# Designing a minibinder for a phosphoesterase from the Terrabacteria group

Target sequence: MKVFVVSDIHGSDYYAEKIKEINEKEKPDKIVLLGDLYYHGPRNPLTKEYGPMKVAGILNDLQEKIIAVRGNCDAQVDEMISDFKMKDFISMEINGSRYFFTHGHIYNIDDLPPEDFDVMIYGHIHTGFIEKRNGKIFVNTGSISLPKNNTKHSYIIIEENKIYLKDVEGNVLDSIEVKQ

Starting binder: QEFAELARRVIEEFREMIEDGHPAVAMAREVLKRAPRELAREIAKLAKEEAEKGSEEWKEMLEYAEKVLQ

Modelled complex:
Amino acid sequence: MKVFVVSDIHGSDYYAEKIKEINEKEKPDKIVLLGDLYYHGPRNPLTKEYGPMKVAGILNDLQEKIIAVRGNCDAQVDEMISDFKMKDFISMEINGSRYFFTHGHIYNIDDLPPEDFDVMIYGHIHTGFIEKRNGKIFVNTGSISLPKNNTKHSYIIIEENKIYLKDVEGNVLDSIEVKQ
Amino acid sequence: QEFAELARRVIEEFREMIEDGHPAVAMAREVLKRAPRELAREIAKLAKEEAEKGSEEWKEMLEYAEKVLQ
């Protein structure tokens, strides 16, 4: 099973078009959205080609592949315009490993959920990374539209027993093998 | 009664979006198109109260709500 994980679009039509292109190239079985889809957020600048309704159109066209997590900037009206539901978190088995998907404002590498997991993937801080800690893997997608801390516009691919952190051009920035 | 509470939440969200320069009117049109008629009526009622305070975004939102309801 191949999974495309992306987060923190913040209403960028430019980077929503990149999501569409990545879906066409990678041909994932599922797209996991980790939240903050449409609204720029009160402390962020407007993202490139800010167009929340155009973003909604692109994501709604992909709704059959989409599983979505609610972020801190995702309002009730944001879910109302979406053809998919937003969950507070998603626990699922992918290729034999337990994945915990969350936005990151509640649970993250420093604030663990009560559920057991092998891999946690989150966003929120707009800083992509892969870190192994205490036998668990922690992954941040970064922001595809508004990276911080001098990091790249990025996303995650889960394929077989591997996790890839990629930039929007498809370059592998980091990777890790998931055991068992 | 639950629609009145939901409409109040929706109006609060649009108010914050208008203050932040977010395209609240375009989003409201899509929300109103998707909403059950009872929710759309409650949203229209609250939008009318906001429009009486002079904001153009609320007036446009109300006009669209009336179009959807008729």

All structures and binding outcomes here are computed from models of the complex, not measured.

## Helix 1 and the loop after helix 2

Q: Where does the binder mutant with Glu13→Gly and Asp20→Lys stand relative to the starting design?

A: Far behind in predicted binding. Both positions lie in helix 1. Glu13 packs against target Ala75 and Gln76 and hydrogen-bonds to the backbone of Gln76 and Val77, whereas glycine keeps no steady contact. Lys20 still touches target Tyr39 but loses the hydrogen bonds that residue 20 makes to Tyr39 and His40. Either loss could matter, and glycine may also loosen the helix.

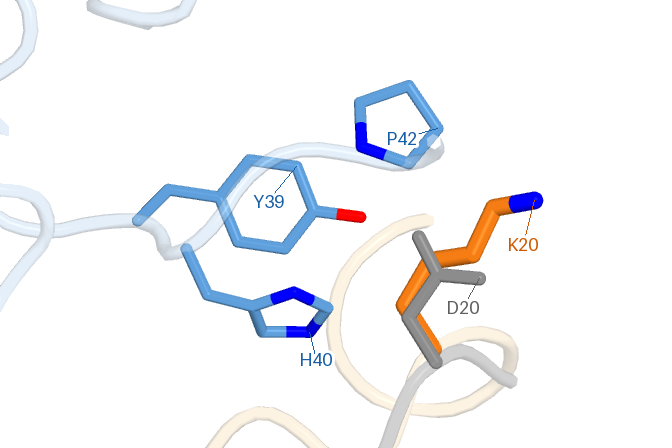
Asp20→Lys beside target Tyr39, His40 and Pro42, with the old side chain gray, the new one orange and target residues blue. The close-ups each come from a single predicted structure, whose polar contacts are dashed; the text follows the consensus of the predictions, so the two can differ.

Q: What is the likely consequence of Ala35→Ser for target engagement?

A: Much weaker predicted engagement, with no reliable placement of the mutant on the target. Ala35, in the loop after helix 2, has no steady target contact, so the contacts do not explain this. The starting design remains the current lead.

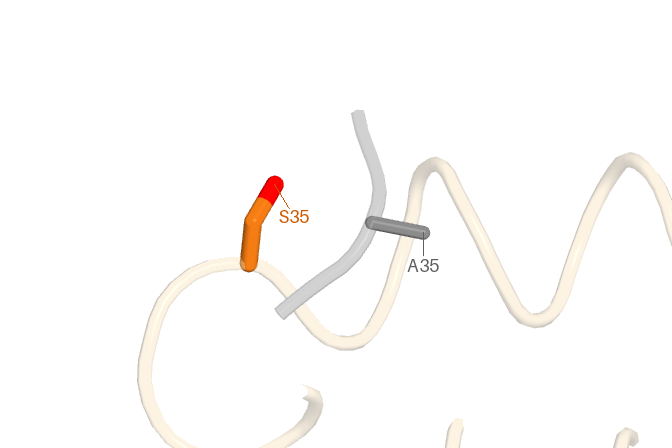
Ala35→Ser laid onto the earlier design's pose, with no target residue close enough to draw.

## The faces of helices 1 and 2

Q: Do Met17→Arg and Ala26→Pro together do anything to binding?

A: Yes, they are predicted to strengthen it, and both carry forward in the new lead. In helix 1, Met17 rests on target Val77, while Arg17 lies against target Tyr39 and forms a salt bridge with Asp78. Residue 26, in helix 2, only grazes target Met53 either way, and binder Pro23 loses contact with target Pro52. The new charge pair is a plausible cause, though this mutant cannot separate the two mutations.

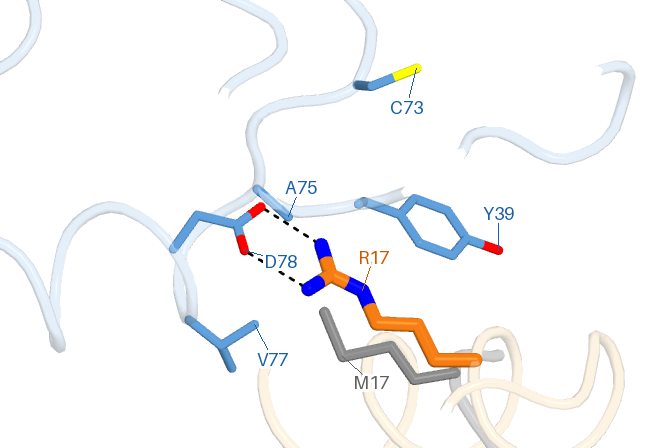
Met17→Arg with target Tyr39, Cys73, Ala75, Val77 and Asp78.

Q: How does Leu6→Arg compare with the current lead?

A: About level in predicted binding, so Leu6 stays. This helix 1 residue trades packing against target Gln76 for hydrogen bonds to it. Polar and nonpolar contacts seem to serve about equally here.

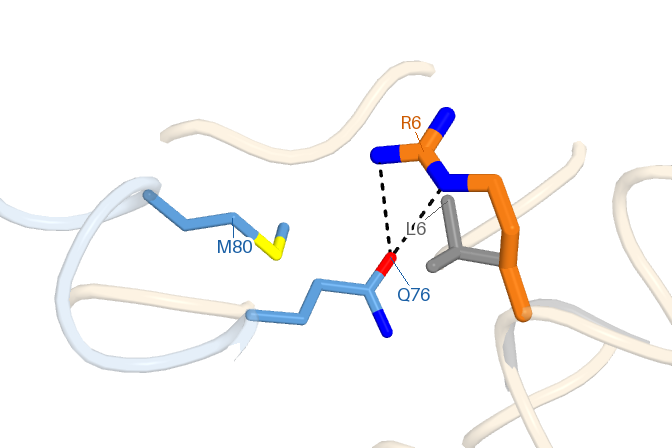
Leu6→Arg near target Gln76 and Met80.

Q: What should Glu30→Lys do to engagement?

A: Probably weaken it. Both side chains pack from helix 2 against target Met53 and Ile81, so the contacts offer no explanation. The reversed charge may suit its surroundings less well.

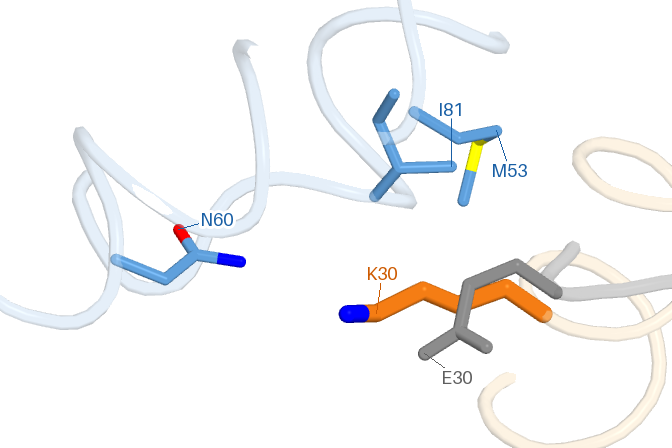
Glu30→Lys with target Met53, Asn60 and Ile81.

Q: Does combining Pro23→Gly with Met27→Arg affect binding?

A: Yes, it is predicted to weaken it greatly, and the model finds no convincing bound arrangement. In the lead, Pro23 touches target Tyr50 from the loop between helices 1 and 2, and Met27 of helix 2 sits on target Met53, Val77 and Ile81. A floppier loop or a charge on that hydrophobic patch could each be responsible.

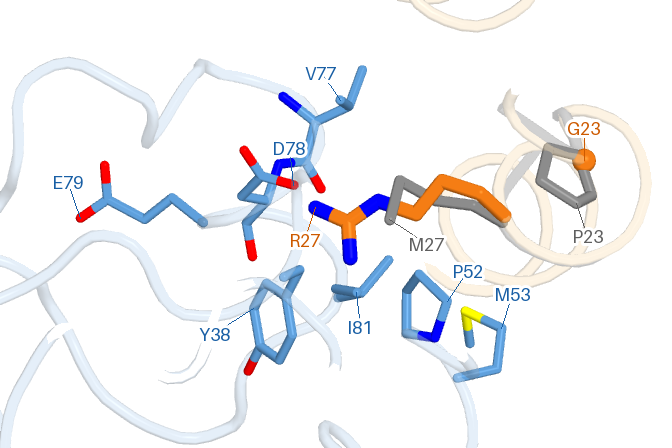
Met27→Arg and Pro23→Gly laid onto the earlier design's pose, near target Tyr38, Pro52, Met53, Val77 and Ile81.

Q: Where does the mutant with Glu16→Asp and Glu30→Lys stand?

A: Behind the current lead in predicted binding. Residue 16, in helix 1, only brushes target Tyr39 in either form, and Lys30 again keeps the contacts with target Met53 and Ile81. The result resembles Glu30→Lys alone, so shortening residue 16 offers no evident rescue.

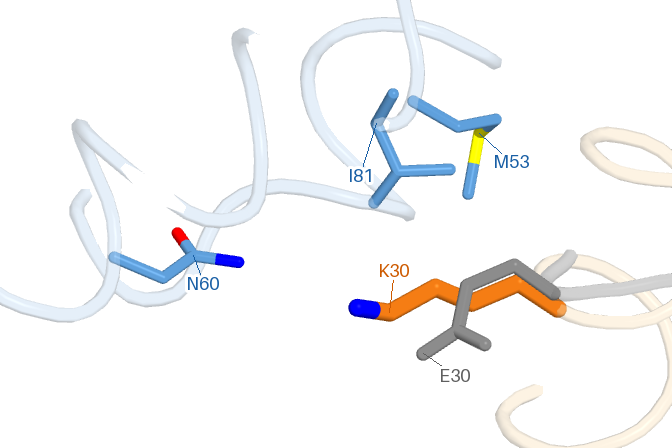
Glu30→Lys, from the double mutant, beside target Met53, Asn60 and Ile81.

## The end of helix 2 and target Asp83

Q: What consequence is expected from Arg34→His?

A: Probably weaker engagement. Arg34 hydrogen-bonds to the backbone of target Met80, Ile81 and Ser82, packs against Ile81 and forms a salt bridge with Asp83. Histidine holds none of these steadily, presumably because it is shorter and mostly uncharged.

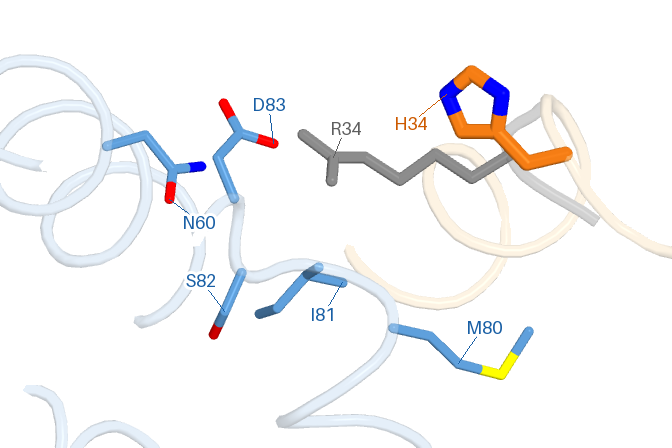
Arg34→His with target Met80, Ile81, Ser82 and Asp83.

Q: Do Leu6→Tyr and Arg34→Lys together change binding?

A: Yes, the prediction is much weaker binding. Tyr6 packs against target Gln76 as leucine does. Lys34 keeps the salt bridge to target Asp83 and the hydrogen bond to the Ile81 backbone, but loses the Ile81 packing and the bonds to Met80 and Ser82. Charge alone may not replace arginine's broad hydrogen-bonding group, although the bulkier Tyr6 could share the blame.

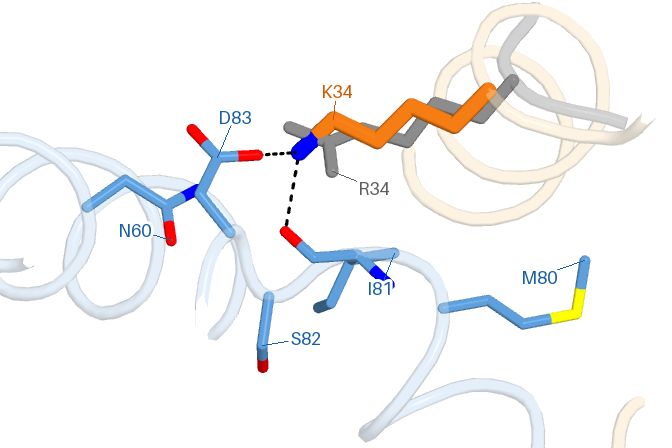
Arg34→Lys with target Met80, Ile81, Ser82 and Asp83.

## Around target Tyr39, Tyr50 and Val77

Q: Where does His22→Leu stand against the current lead?

A: Behind it in predicted binding. From the loop after helix 1, His22 packs against target Tyr39, Tyr50 and Pro52 and hydrogen-bonds to Tyr50. Leucine touches target Tyr39 and His40 instead. New contacts from binder Val10 to target Gln76 and from binder Leu39 to target Met80 apparently do not compensate.

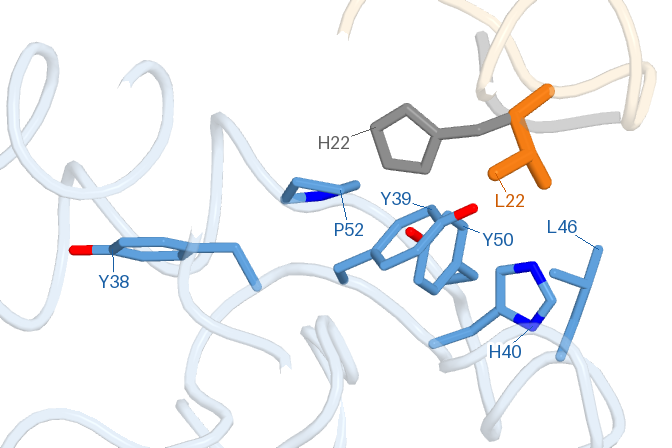
His22→Leu among target Tyr39, His40, Tyr50 and Pro52.

Q: What is the likely effect of Arg17→Met with Arg34→His?

A: Much weaker predicted engagement. Met17 returns to target Val77, giving up Tyr39 and the Asp78 salt bridge, and His34 again has no steady contact. Binder Val10 and Val31 lose target Val77, and binder Met27 loses target Ile81, though binder Leu39 gains target Met80. The drop exceeds that of Arg34→His alone, suggesting that Arg17 contributes in its own right.

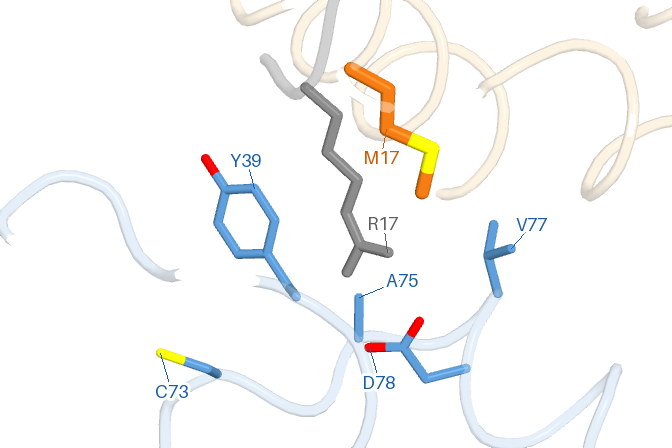
Arg17→Met with target Tyr39, Val77 and Asp78.

Q: Does His22→Phe do anything to binding?

A: Yes, it is predicted to strengthen it, and this mutant becomes the current lead. Phenylalanine keeps the packing against target Tyr39, Tyr50 and Pro52 without the hydrogen bond. Given the leucine result, a flat ring seems to matter more than either that bond or hydrophobicity alone. Binder Arg17 gains a hydrogen bond to the target Cys73 backbone, while binder Pro23 and Val10 reach target Pro52 and Gln76, respectively. Binder Val31 loses target Val77.

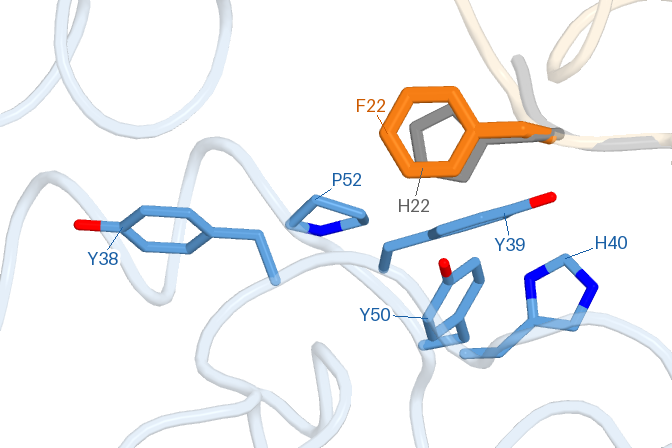
His22→Phe among target Tyr39, His40, Tyr50 and Pro52.

Q: How does Glu5→Ala compare with the current lead?

A: Roughly level in predicted binding, so Glu5 stays. Neither side chain at this helix 1 position steadily touches the target. Binder Val10 loses its contact with target Gln76 at no evident cost.

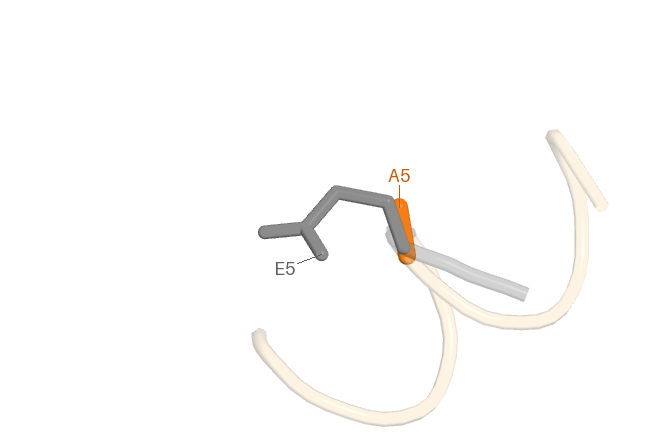
Glu5→Ala, with no target residue close enough to draw.

Q: What should Pro23→Ser do to engagement?

A: Probably weaken it. The proline ring lies against target Tyr50 and Pro52, while serine makes no lasting contact. Binder Arg17 also loses its bond to target Cys73, though binder Val31 regains target Val77. Proline may both supply packing and stiffen the loop that carries Phe22.

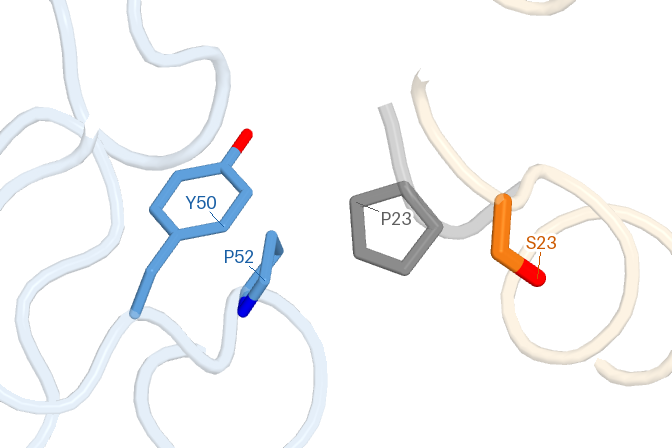
Pro23→Ser beside target Tyr50 and Pro52.

Q: Does pairing Met27→Ala with Arg34→Trp alter binding?

A: Yes, it is predicted to weaken it. Alanine scarcely reaches target Met53, Val77 and Ile81. Tryptophan only grazes target Met80, without arginine's backbone hydrogen bond, Ile81 packing or Asp83 salt bridge. Elsewhere, binder Phe22 shifts from target Tyr50 to Tyr38, and binder Val10 loses target Val77. Either mutation could account for the decline.

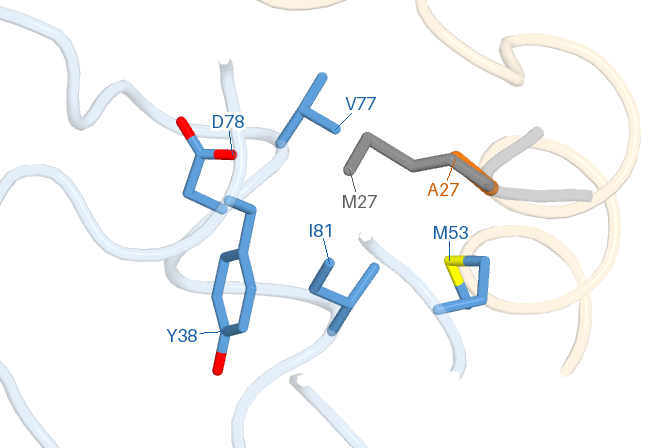
Met27→Ala with target Tyr38, Met53, Val77 and Ile81.

## Helix 3 and the middle of helix 1

Q: Where does the binder mutant Ala40→Val stand?

A: Ahead in predicted binding, making it the current lead. Neither residue steadily touches the target from helix 3, so the effect is probably indirect, perhaps through how the helices pack together. Binder Asp20 gains a backbone hydrogen bond to target His40, and binder Met27 and Val31 gain target Tyr38 and Val77, respectively. Contacts from binder Val10 to target Gln76 and binder Leu39 to target Met80 disappear.

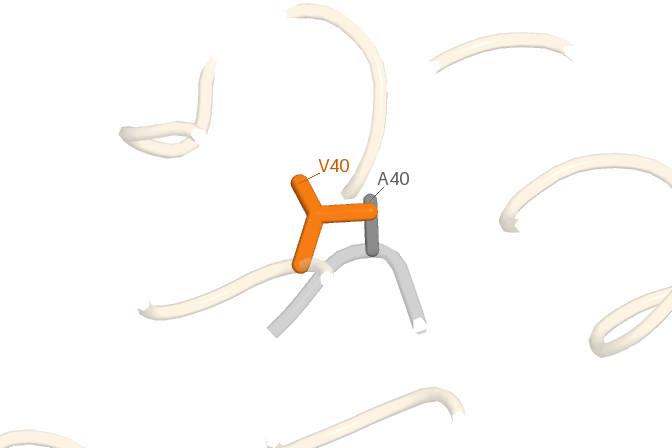
Ala40→Val, with no target residue close enough to draw.

Q: What is the expected consequence of Glu13→Leu?

A: Probably little change in engagement, so Glu13 stays. Leucine keeps the packing against target Ala75 and Val77 but loses the Gln76 contact and the hydrogen bonds to the target backbone. Those bonds appear dispensable when a nonpolar side chain covers the spot.

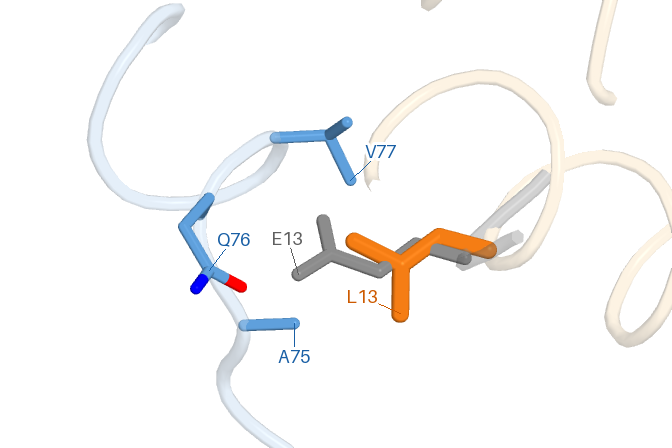
Glu13→Leu with target Ala75, Gln76 and Val77.

## What this target wants from a binder

The best design carries Met17→Arg, His22→Phe, Ala26→Pro and Ala40→Val. It has a confidently modelled interface and is predicted to bind far better than the starting design.

Final binder: QEFAELARRVIEEFRERIEDGFPAVPMAREVLKRAPRELVREIAKLAKEEAEKGSEEWKEMLEYAEKVLQ

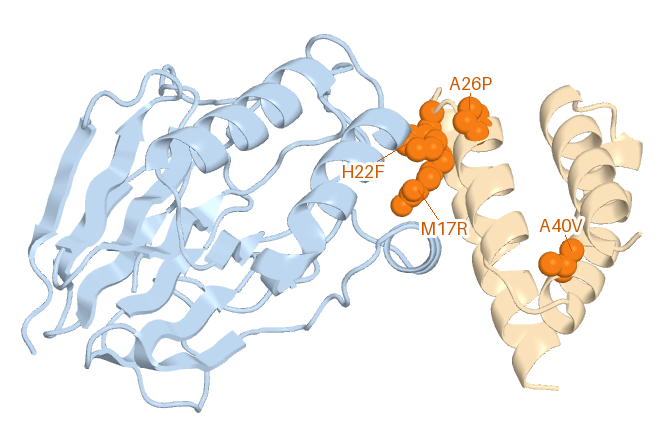
The whole final complex, with the target pale blue, the binder pale orange and side chains that differ from the start as orange spheres.

The predictions favor a hydrophobic centre, with binder Val10, Phe14, Met27 and Val31 gathered on target Val77 and Met27 also covering target Met53 and Ile81. They favor an aromatic ring at binder position 22 and proline at 23, against target Tyr50 and Pro52. Arginines at binder positions 17 and 34 pair with target Asp78 and Asp83 while also bonding to the target backbone. Binder Asp20 hydrogen-bonds to target Tyr39 and His40, though it is never varied alone. Away from the interface, valine is preferred over alanine at binder position 40.

The binder tolerates Ala5, Arg6 and Leu13, each without predicted gain. The predictions argue against Leu22, Ser23, Lys30, His34 and Ser35. Glycine at 13 or 23, Lys20, Tyr6, arginine or alanine at 27, and lysine or tryptophan at 34 also call for caution, though they appear only in double mutants.